Researcher: A phenylalanine in a loop of the target, a DUF1462 family protein from the Terrabacteria group, lies where two helices of an 84-residue minibinder meet it.

The target sequence: MEQPVTVRIFGTLIACREGTVDAWRDTAAFARRALGKRFGNRVAVEYYALFSPEMDRFPEVVALVAAGQGQVPLVFVEGELLSSGGKVSVPDIRRRLEAIGLKPQL

The starting binder: NSEEFRREVIEQFEIQLRLIRRFARRFNLSKSEYKRLLLALFKLFIQFIDNHEFNHPGLSSEEYEEIKREIERVIKEEIERIEQ

What surrounds that residue?

Modeller: Every structure and outcome here is a computed prediction, and none comes from an assay. The target's F51 is surrounded by the binder's Q16, I20, L41 and L44. On one side the target offers a helix carrying V62, V65 and A66, and on the other a loop carrying T12 and I14. Each variant is compared with the reference, the best design so far.

Researcher: The first variant combines L19→W, A40→L and F48→H. L19 rests against the target's S52 and P53, A40 grazes F51, and F48 meets I14, C16 and V21. What happens?

Modeller: The modelled interface improves, and this becomes the reference. W19 and L40 both reach the target's F51, while H48 touches I14, G19 and T20, hydrogen bonding to the T20 backbone. Fuller burial of F51 plausibly helps, though no single replacement can take the credit.

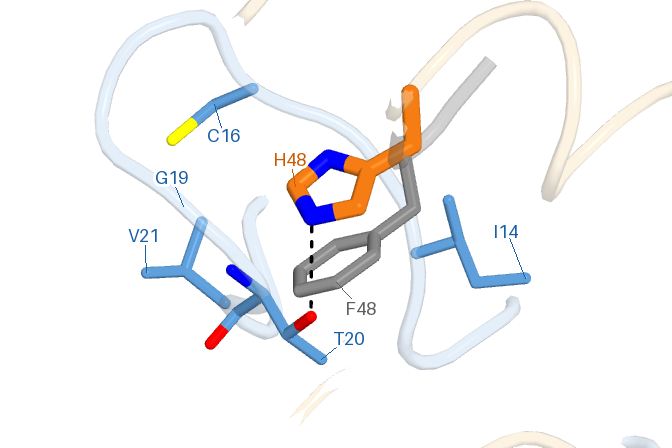
F48→H near the target's I14, C16, G19, T20 and V21, with the old side chain gray, the new one orange and target residues blue. These views use one predicted model apiece and draw its polar contacts as dashes; a bond that most other predictions lack is treated as absent in the text.

Researcher: What about R22→Y, E33→W and L44→Q? R22 forms a salt bridge with the target's D56, E33 touches A66, and L44 touches T12 and I14.

Modeller: That is predicted to be severely damaging. The binder has no reliable placement, so new contacts cannot be read. Losing the salt bridge or adding a bulky ring beside the target's A66 could each contribute.

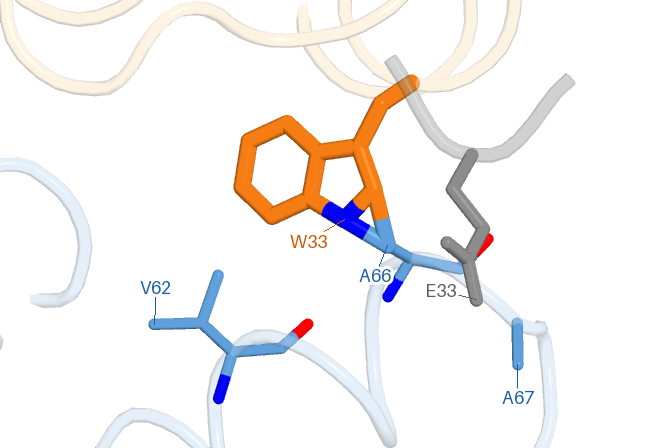
E33→W beside the target's V62, A66 and A67.

Researcher: Q16 in the binder's first helix lies against the target's F51. How does Q16→H fare?

Modeller: It is a poorer predicted binder. H16 still meets the target's F51, and neighbouring contacts rearrange. A rigid ring may fit less comfortably than flexible glutamine, but the contacts give no clear explanation.

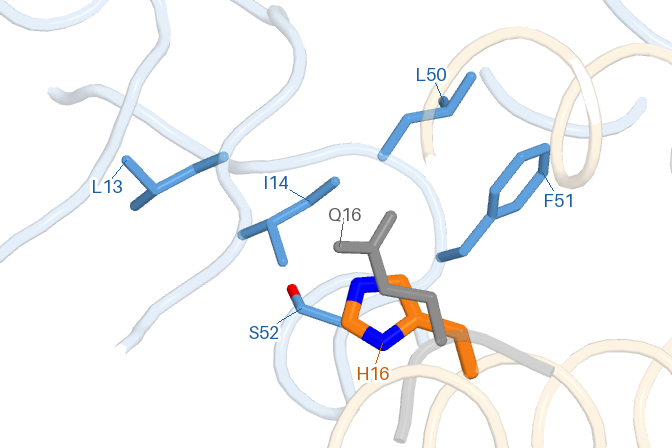
Q16→H among the target's L13, I14, L50, F51 and S52.

Researcher: The binder's I20 also touches the target's F51. And I20→F?

Modeller: The modelled interface deteriorates sharply, leaving no dependable binding arrangement. Both side chains are hydrophobic, so shape is the likely problem: there may be no room for a ring here.

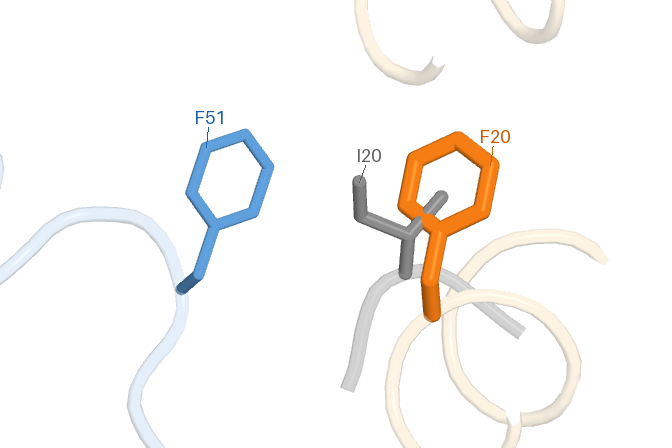
I20→F next to the target's F51.

Researcher: Take R22→F with L40→A. R22 pairs with the target's D56, and L40 covers F51.

Modeller: This is a much poorer predicted binder. F22 finds no lasting partner, and A40 only skims the target's F51 and V65. The salt bridge and some hydrophobic cover disappear together, and either loss could matter.

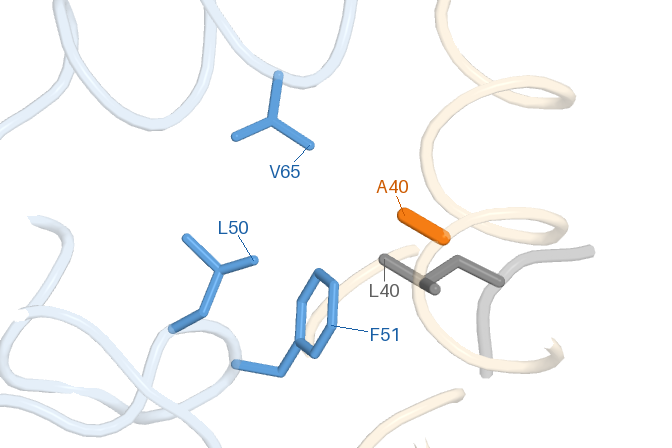
L40→A near the target's L50, F51 and V65.

Researcher: What does H48→R do? The histidine touches the target's I14, G19 and T20, with that backbone hydrogen bond.

Modeller: The replacement is predicted to be damaging. R48 keeps only the contact with the target's I14. A compact ring probably presents its hydrogen-bonding group to this loop better than a long, flexible chain does.

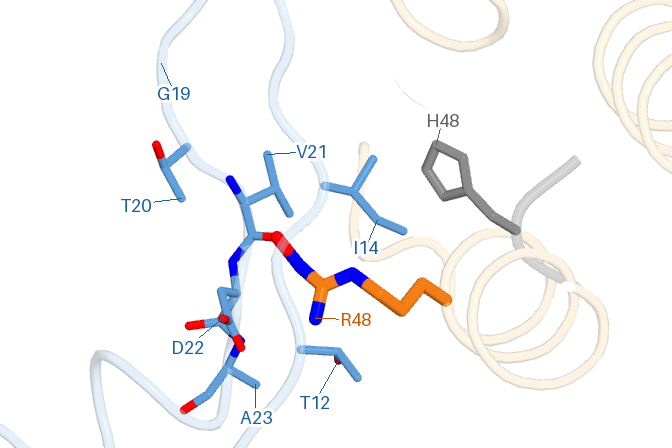
H48→R by the target's T12, I14 and the stretch from G19 to A23.

Researcher: The binder's F23 lies across the target's F51, M55 and V62. What comes of F23→K?

Modeller: The modelled interface deteriorates. K23 forms a salt bridge with the target's D56, but the binder's R22 loses its own. One charge pair merely replaces another, which probably cannot repay uncovering a hydrophobic patch.

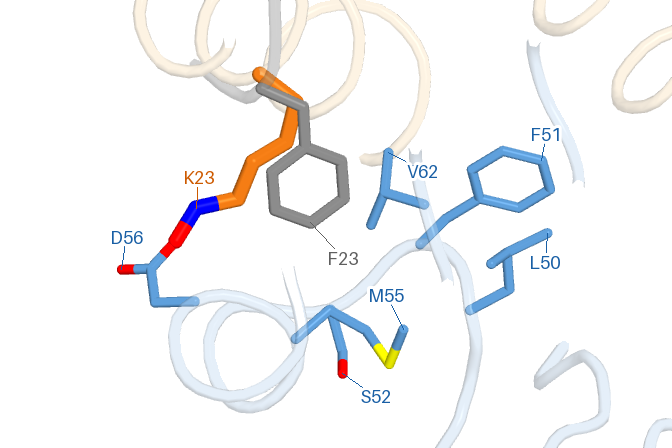
F23→K near the target's F51, M55, D56 and V62.

Researcher: Consider L40→F, L41→G and F45→Q. Both leucines contact the target's F51, and F45 brushes I14.

Modeller: Together they are predicted to be highly damaging. F40 spreads over the target's L50, F51, V65 and V72, but G41 hardly reaches F51 and Q45 has no persistent contact. Glycine removes a hydrophobic side chain and tends to destabilize helices, which may outweigh anything the ring adds.

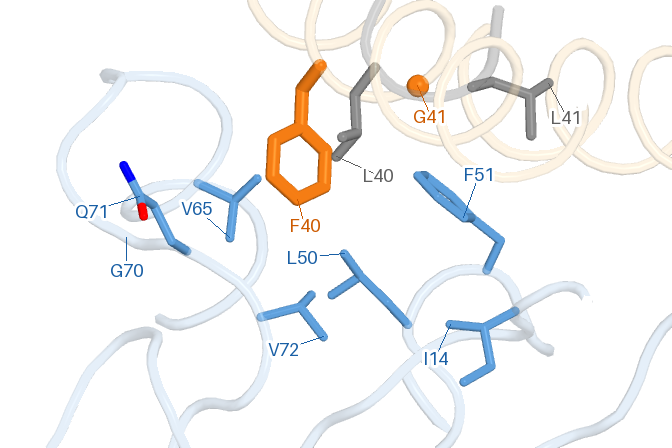
L40→F and L41→G around the target's L50, F51, V65 and V72.

Researcher: The binder's R36 lies along the target's A66, A67 and G68 and hydrogen bonds to the A66 backbone. How about R36→E?

Modeller: That makes a poorer predicted binder. E36 still touches the target's A66 and G68, but the hydrogen bond is gone. A helix ends here, exposing carbonyl oxygens that likely prefer a hydrogen-bond donor to a negative charge.

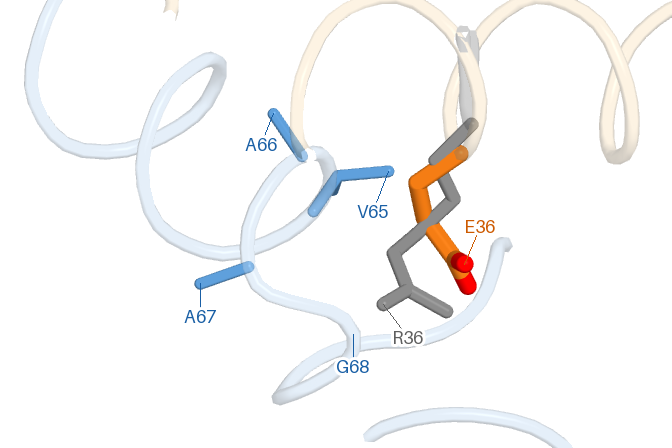
R36→E beside the target's V65, A66, A67 and G68.

Researcher: And L37→K, where the leucine sits against the target's F51, V65 and A66?

Modeller: The modelled interface deteriorates badly, and the binder's position becomes uncertain. Lysine would probably have to bury its charge among nonpolar groups, with nothing to compensate.

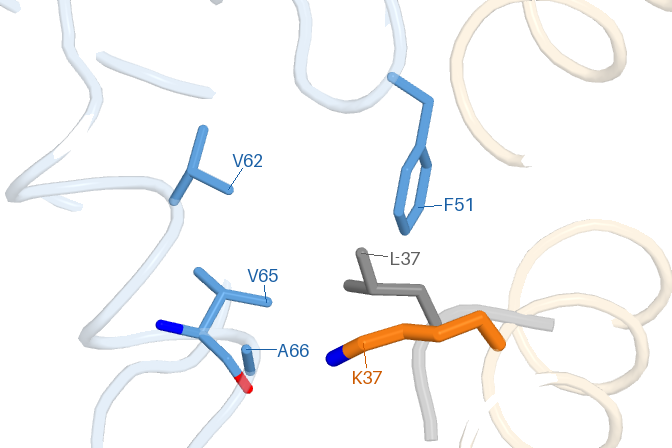
L37→K among the target's F51, V62, V65 and A66.

Researcher: The binder's E33 touches the target's A66. What is the prediction for E33→F?

Modeller: It is a far poorer predicted binder. F33 contacts the target's A66 and A67, but the whole binder shifts and its R26 loses a salt bridge with D56. A large ring may not fit without displacing the binder, which is also consistent with the variant containing E33→W.

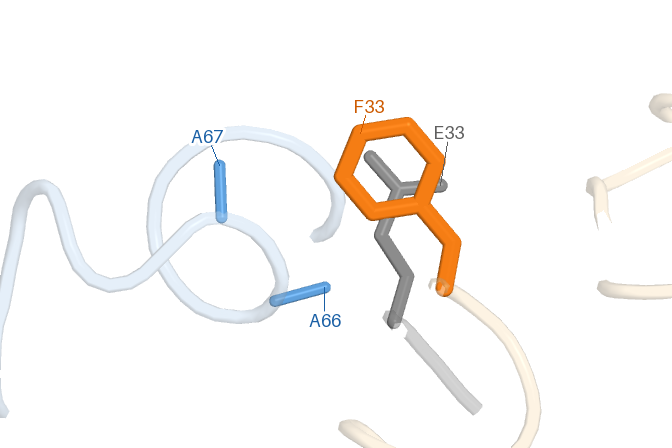
E33→F next to the target's A66 and A67.

Researcher: L29, in the loop between the binder's first two helices, also touches the target's A66. What about L29→Y?

Modeller: This is predicted to be advantageous and becomes the reference. Y29 lies against the target's V62 and A66 and hydrogen bonds to the A63 backbone. Tyrosine seems suited to this edge, offering a ring for the nonpolar surface and a hydroxyl for the backbone. The binder's W19 also gains contacts with M55 and V62 and a hydrogen bond to D56, while F23 leaves F51 and M55.

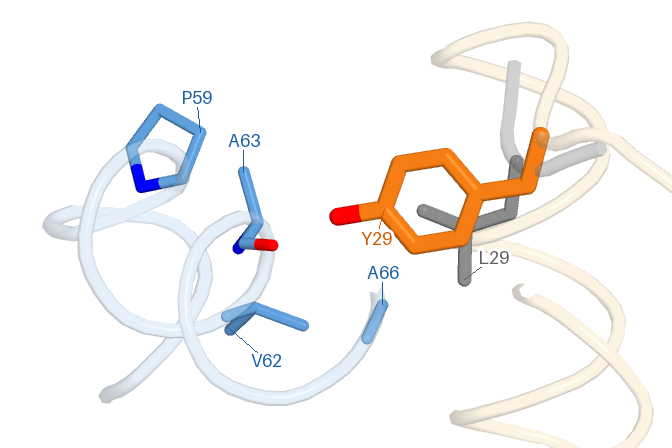
L29→Y near the target's P59, V62, A63 and A66.

Researcher: Now R36→N with H52→A. R36 holds the target's A66 backbone and touches A67 and G68, while H52 has no regular partner.

Modeller: The modelled interface deteriorates. N36 keeps the hydrogen bond to the target's A66 but no longer reaches A67 or G68, and A52 stays out of contact. The shorter reach may cost something, though an indirect effect of H52→A is also possible.

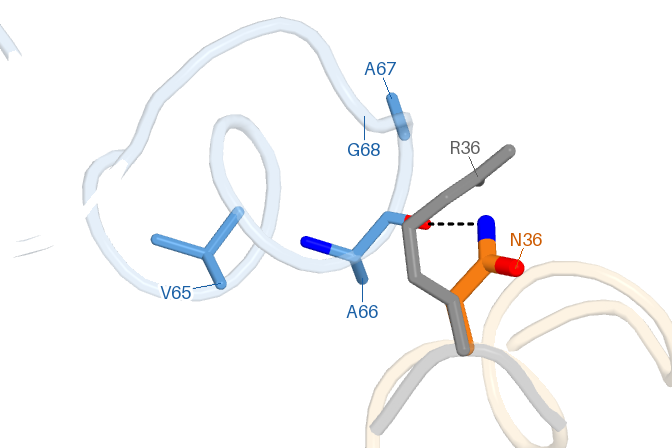
R36→N against the target's V65, A66, A67 and G68.

Researcher: Suppose R36→N comes with Q12→S and F13→L instead. R36 has those same contacts, and neither Q12 nor F13 consistently touches the target.

Modeller: The combination is predicted to be very damaging. N36 again holds only the target's A66, S12 grazes I14 and A15, and L13 stays clear. The binder's W19 loses its hydrogen bond to D56. These differences hardly explain so large a drop, although F13 might support the binder's own fold.

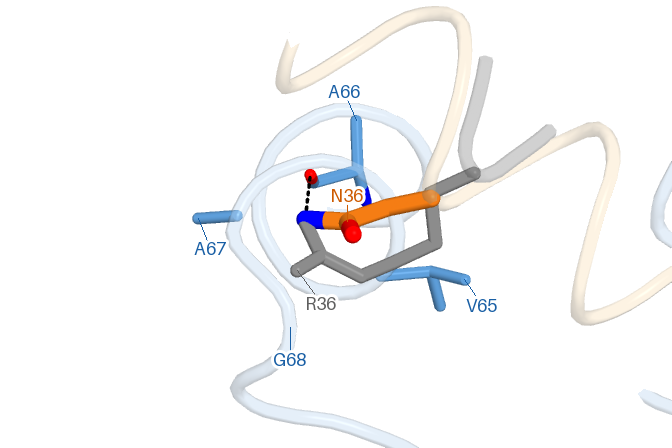
R36→N facing the target's V65 through G68.

Researcher: The binder's R6 has no stable contact with the target. Does R6→Q matter?

Modeller: It is predicted to be tolerated, and the reference stays. Q6 does not engage the target either, so one polar, helix-friendly residue probably serves as well as another.

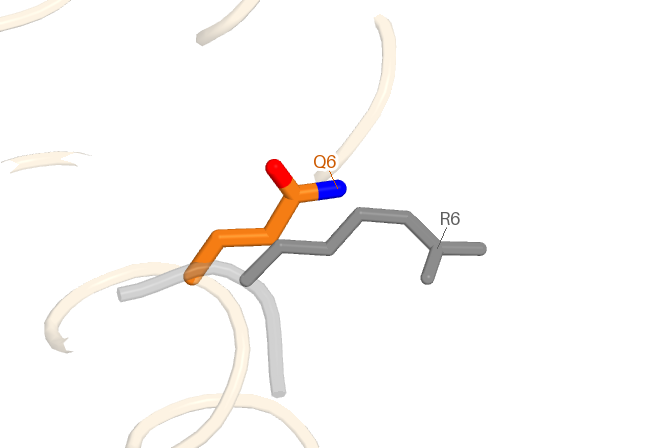
R6→Q, with no target residue close enough to draw.

Researcher: What about F27→Q with L44→E? F27 rests on the target's P59, and L44 on T12 and I14.

Modeller: This is a better predicted binder and the new reference. Q27 only brushes the target's P59, while E44 touches T12 and hydrogen bonds to it. A carboxylate may suit threonine's hydroxyl better than leucine does, but the two replacements cannot be separated. The earlier variant with L44→Q carried other changes, so it says little about polarity here.

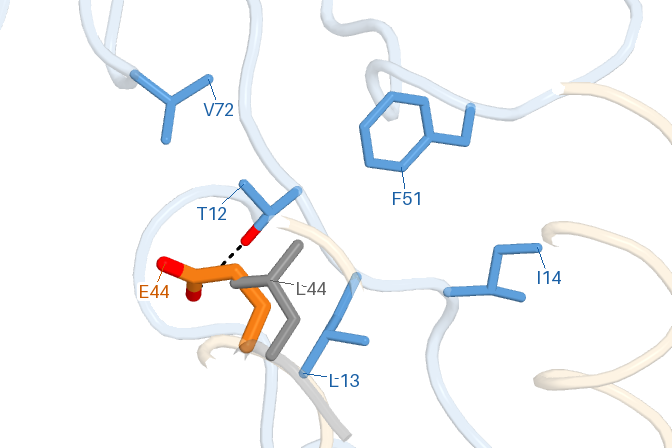
L44→E near the target's T12, L13, I14, F51 and V72.

Researcher: Take Q47→K, I49→L and E63→D, at binder positions with no sustained target contact.

Modeller: The modelled interface is essentially unchanged, and the reference stands. None of the new side chains settles against the target, which probably explains the indifference.

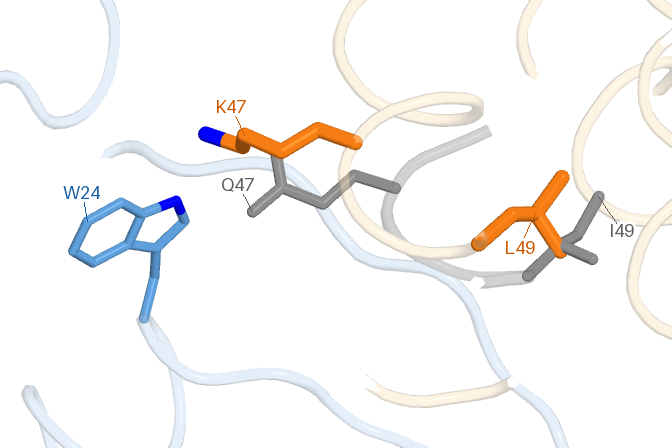
Q47→K and I49→L, with the target's W24.

Researcher: And I49→L alone, given that the isoleucine sits off the interface?

Modeller: It too is predicted to be tolerated, without being kept. L49 stays away from the target, and leucine likely fills much the same role within the binder.

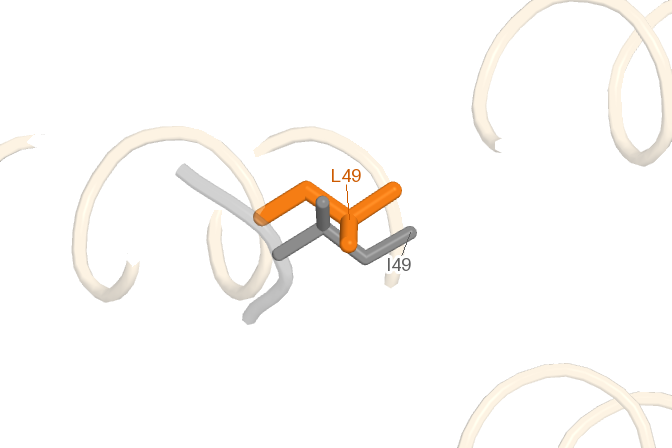
I49→L, with no target residue near enough to show.

Researcher: How do R6→Q, R36→N and Q47→K fare together? Of the old residues only R36 engages the target, at A66, A67 and G68.

Modeller: The variant is neither a better nor a poorer predicted binder, so the reference holds. Q6 remains free, K47 skims the target's W24, and N36 keeps the hydrogen bond to A66. Asparagine can apparently serve here, so the earlier losses with R36→N may reflect its companion replacements or the different reference.

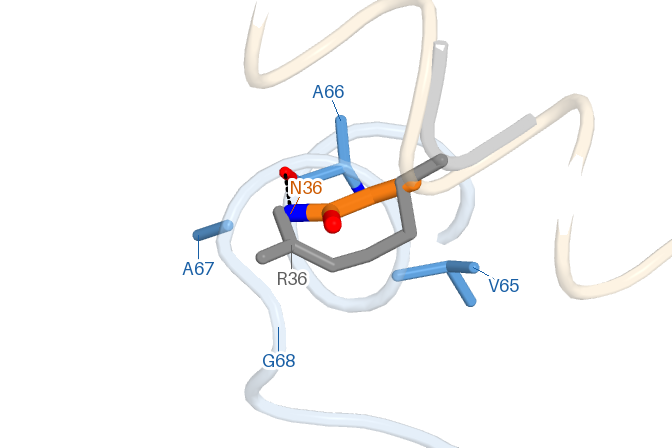
R36→N alongside the target's V65, A66, A67 and G68.

Researcher: Which design comes out best overall?

Modeller: The one carrying L19→W, F27→Q, L29→Y, A40→L, L44→E and F48→H. It is a far better predicted binder than the start, with a confidently modelled interface.

Its sequence: NSEEFRREVIEQFEIQLRWIRRFARRQNYSKSEYKRLLLLLFKEFIQHIDNHEFNHPGLSSEEYEEIKREIERVIKEEIERIEQ

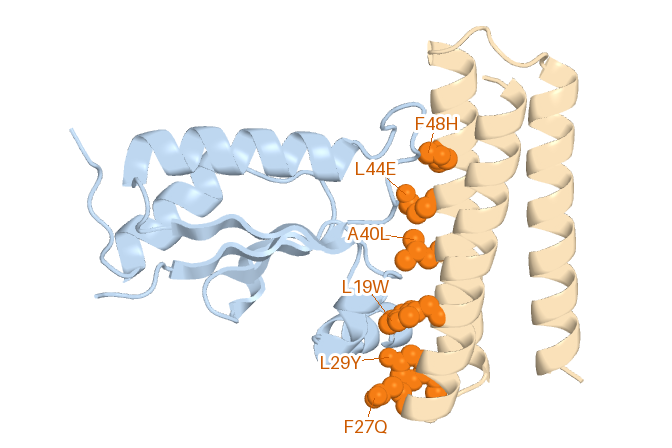
The final complex, with the target pale blue, the binder pale orange and side chains that differ from the start as orange spheres.

Researcher: So what does this target want from a binder?

Modeller: The predictions favor a close-fitting, largely hydrophobic enclosure for the target's F51, made by the binder's Q16, W19, I20, L37, L40 and L41. Along the target's helix they favor aromatic side chains: W19 at M55 and V62, F23 at P59 and V62, and Y29 at V62 and A66.

At the edges they favor hydrogen bonds, from the binder's Y29 to the A63 backbone, from a donor at position 36 to the A66 backbone, and possibly from E44 to T12. Histidine is preferred to arginine at binder position 48, although its early contacts are not evident in the final complex.

They disfavor rings at binder positions 16, 20 and 33, lysine at 23 or 37, and glutamate at 36. Shrinking L40 or L41 and replacing R22 with an aromatic residue also look risky, though that evidence comes only from combined replacements.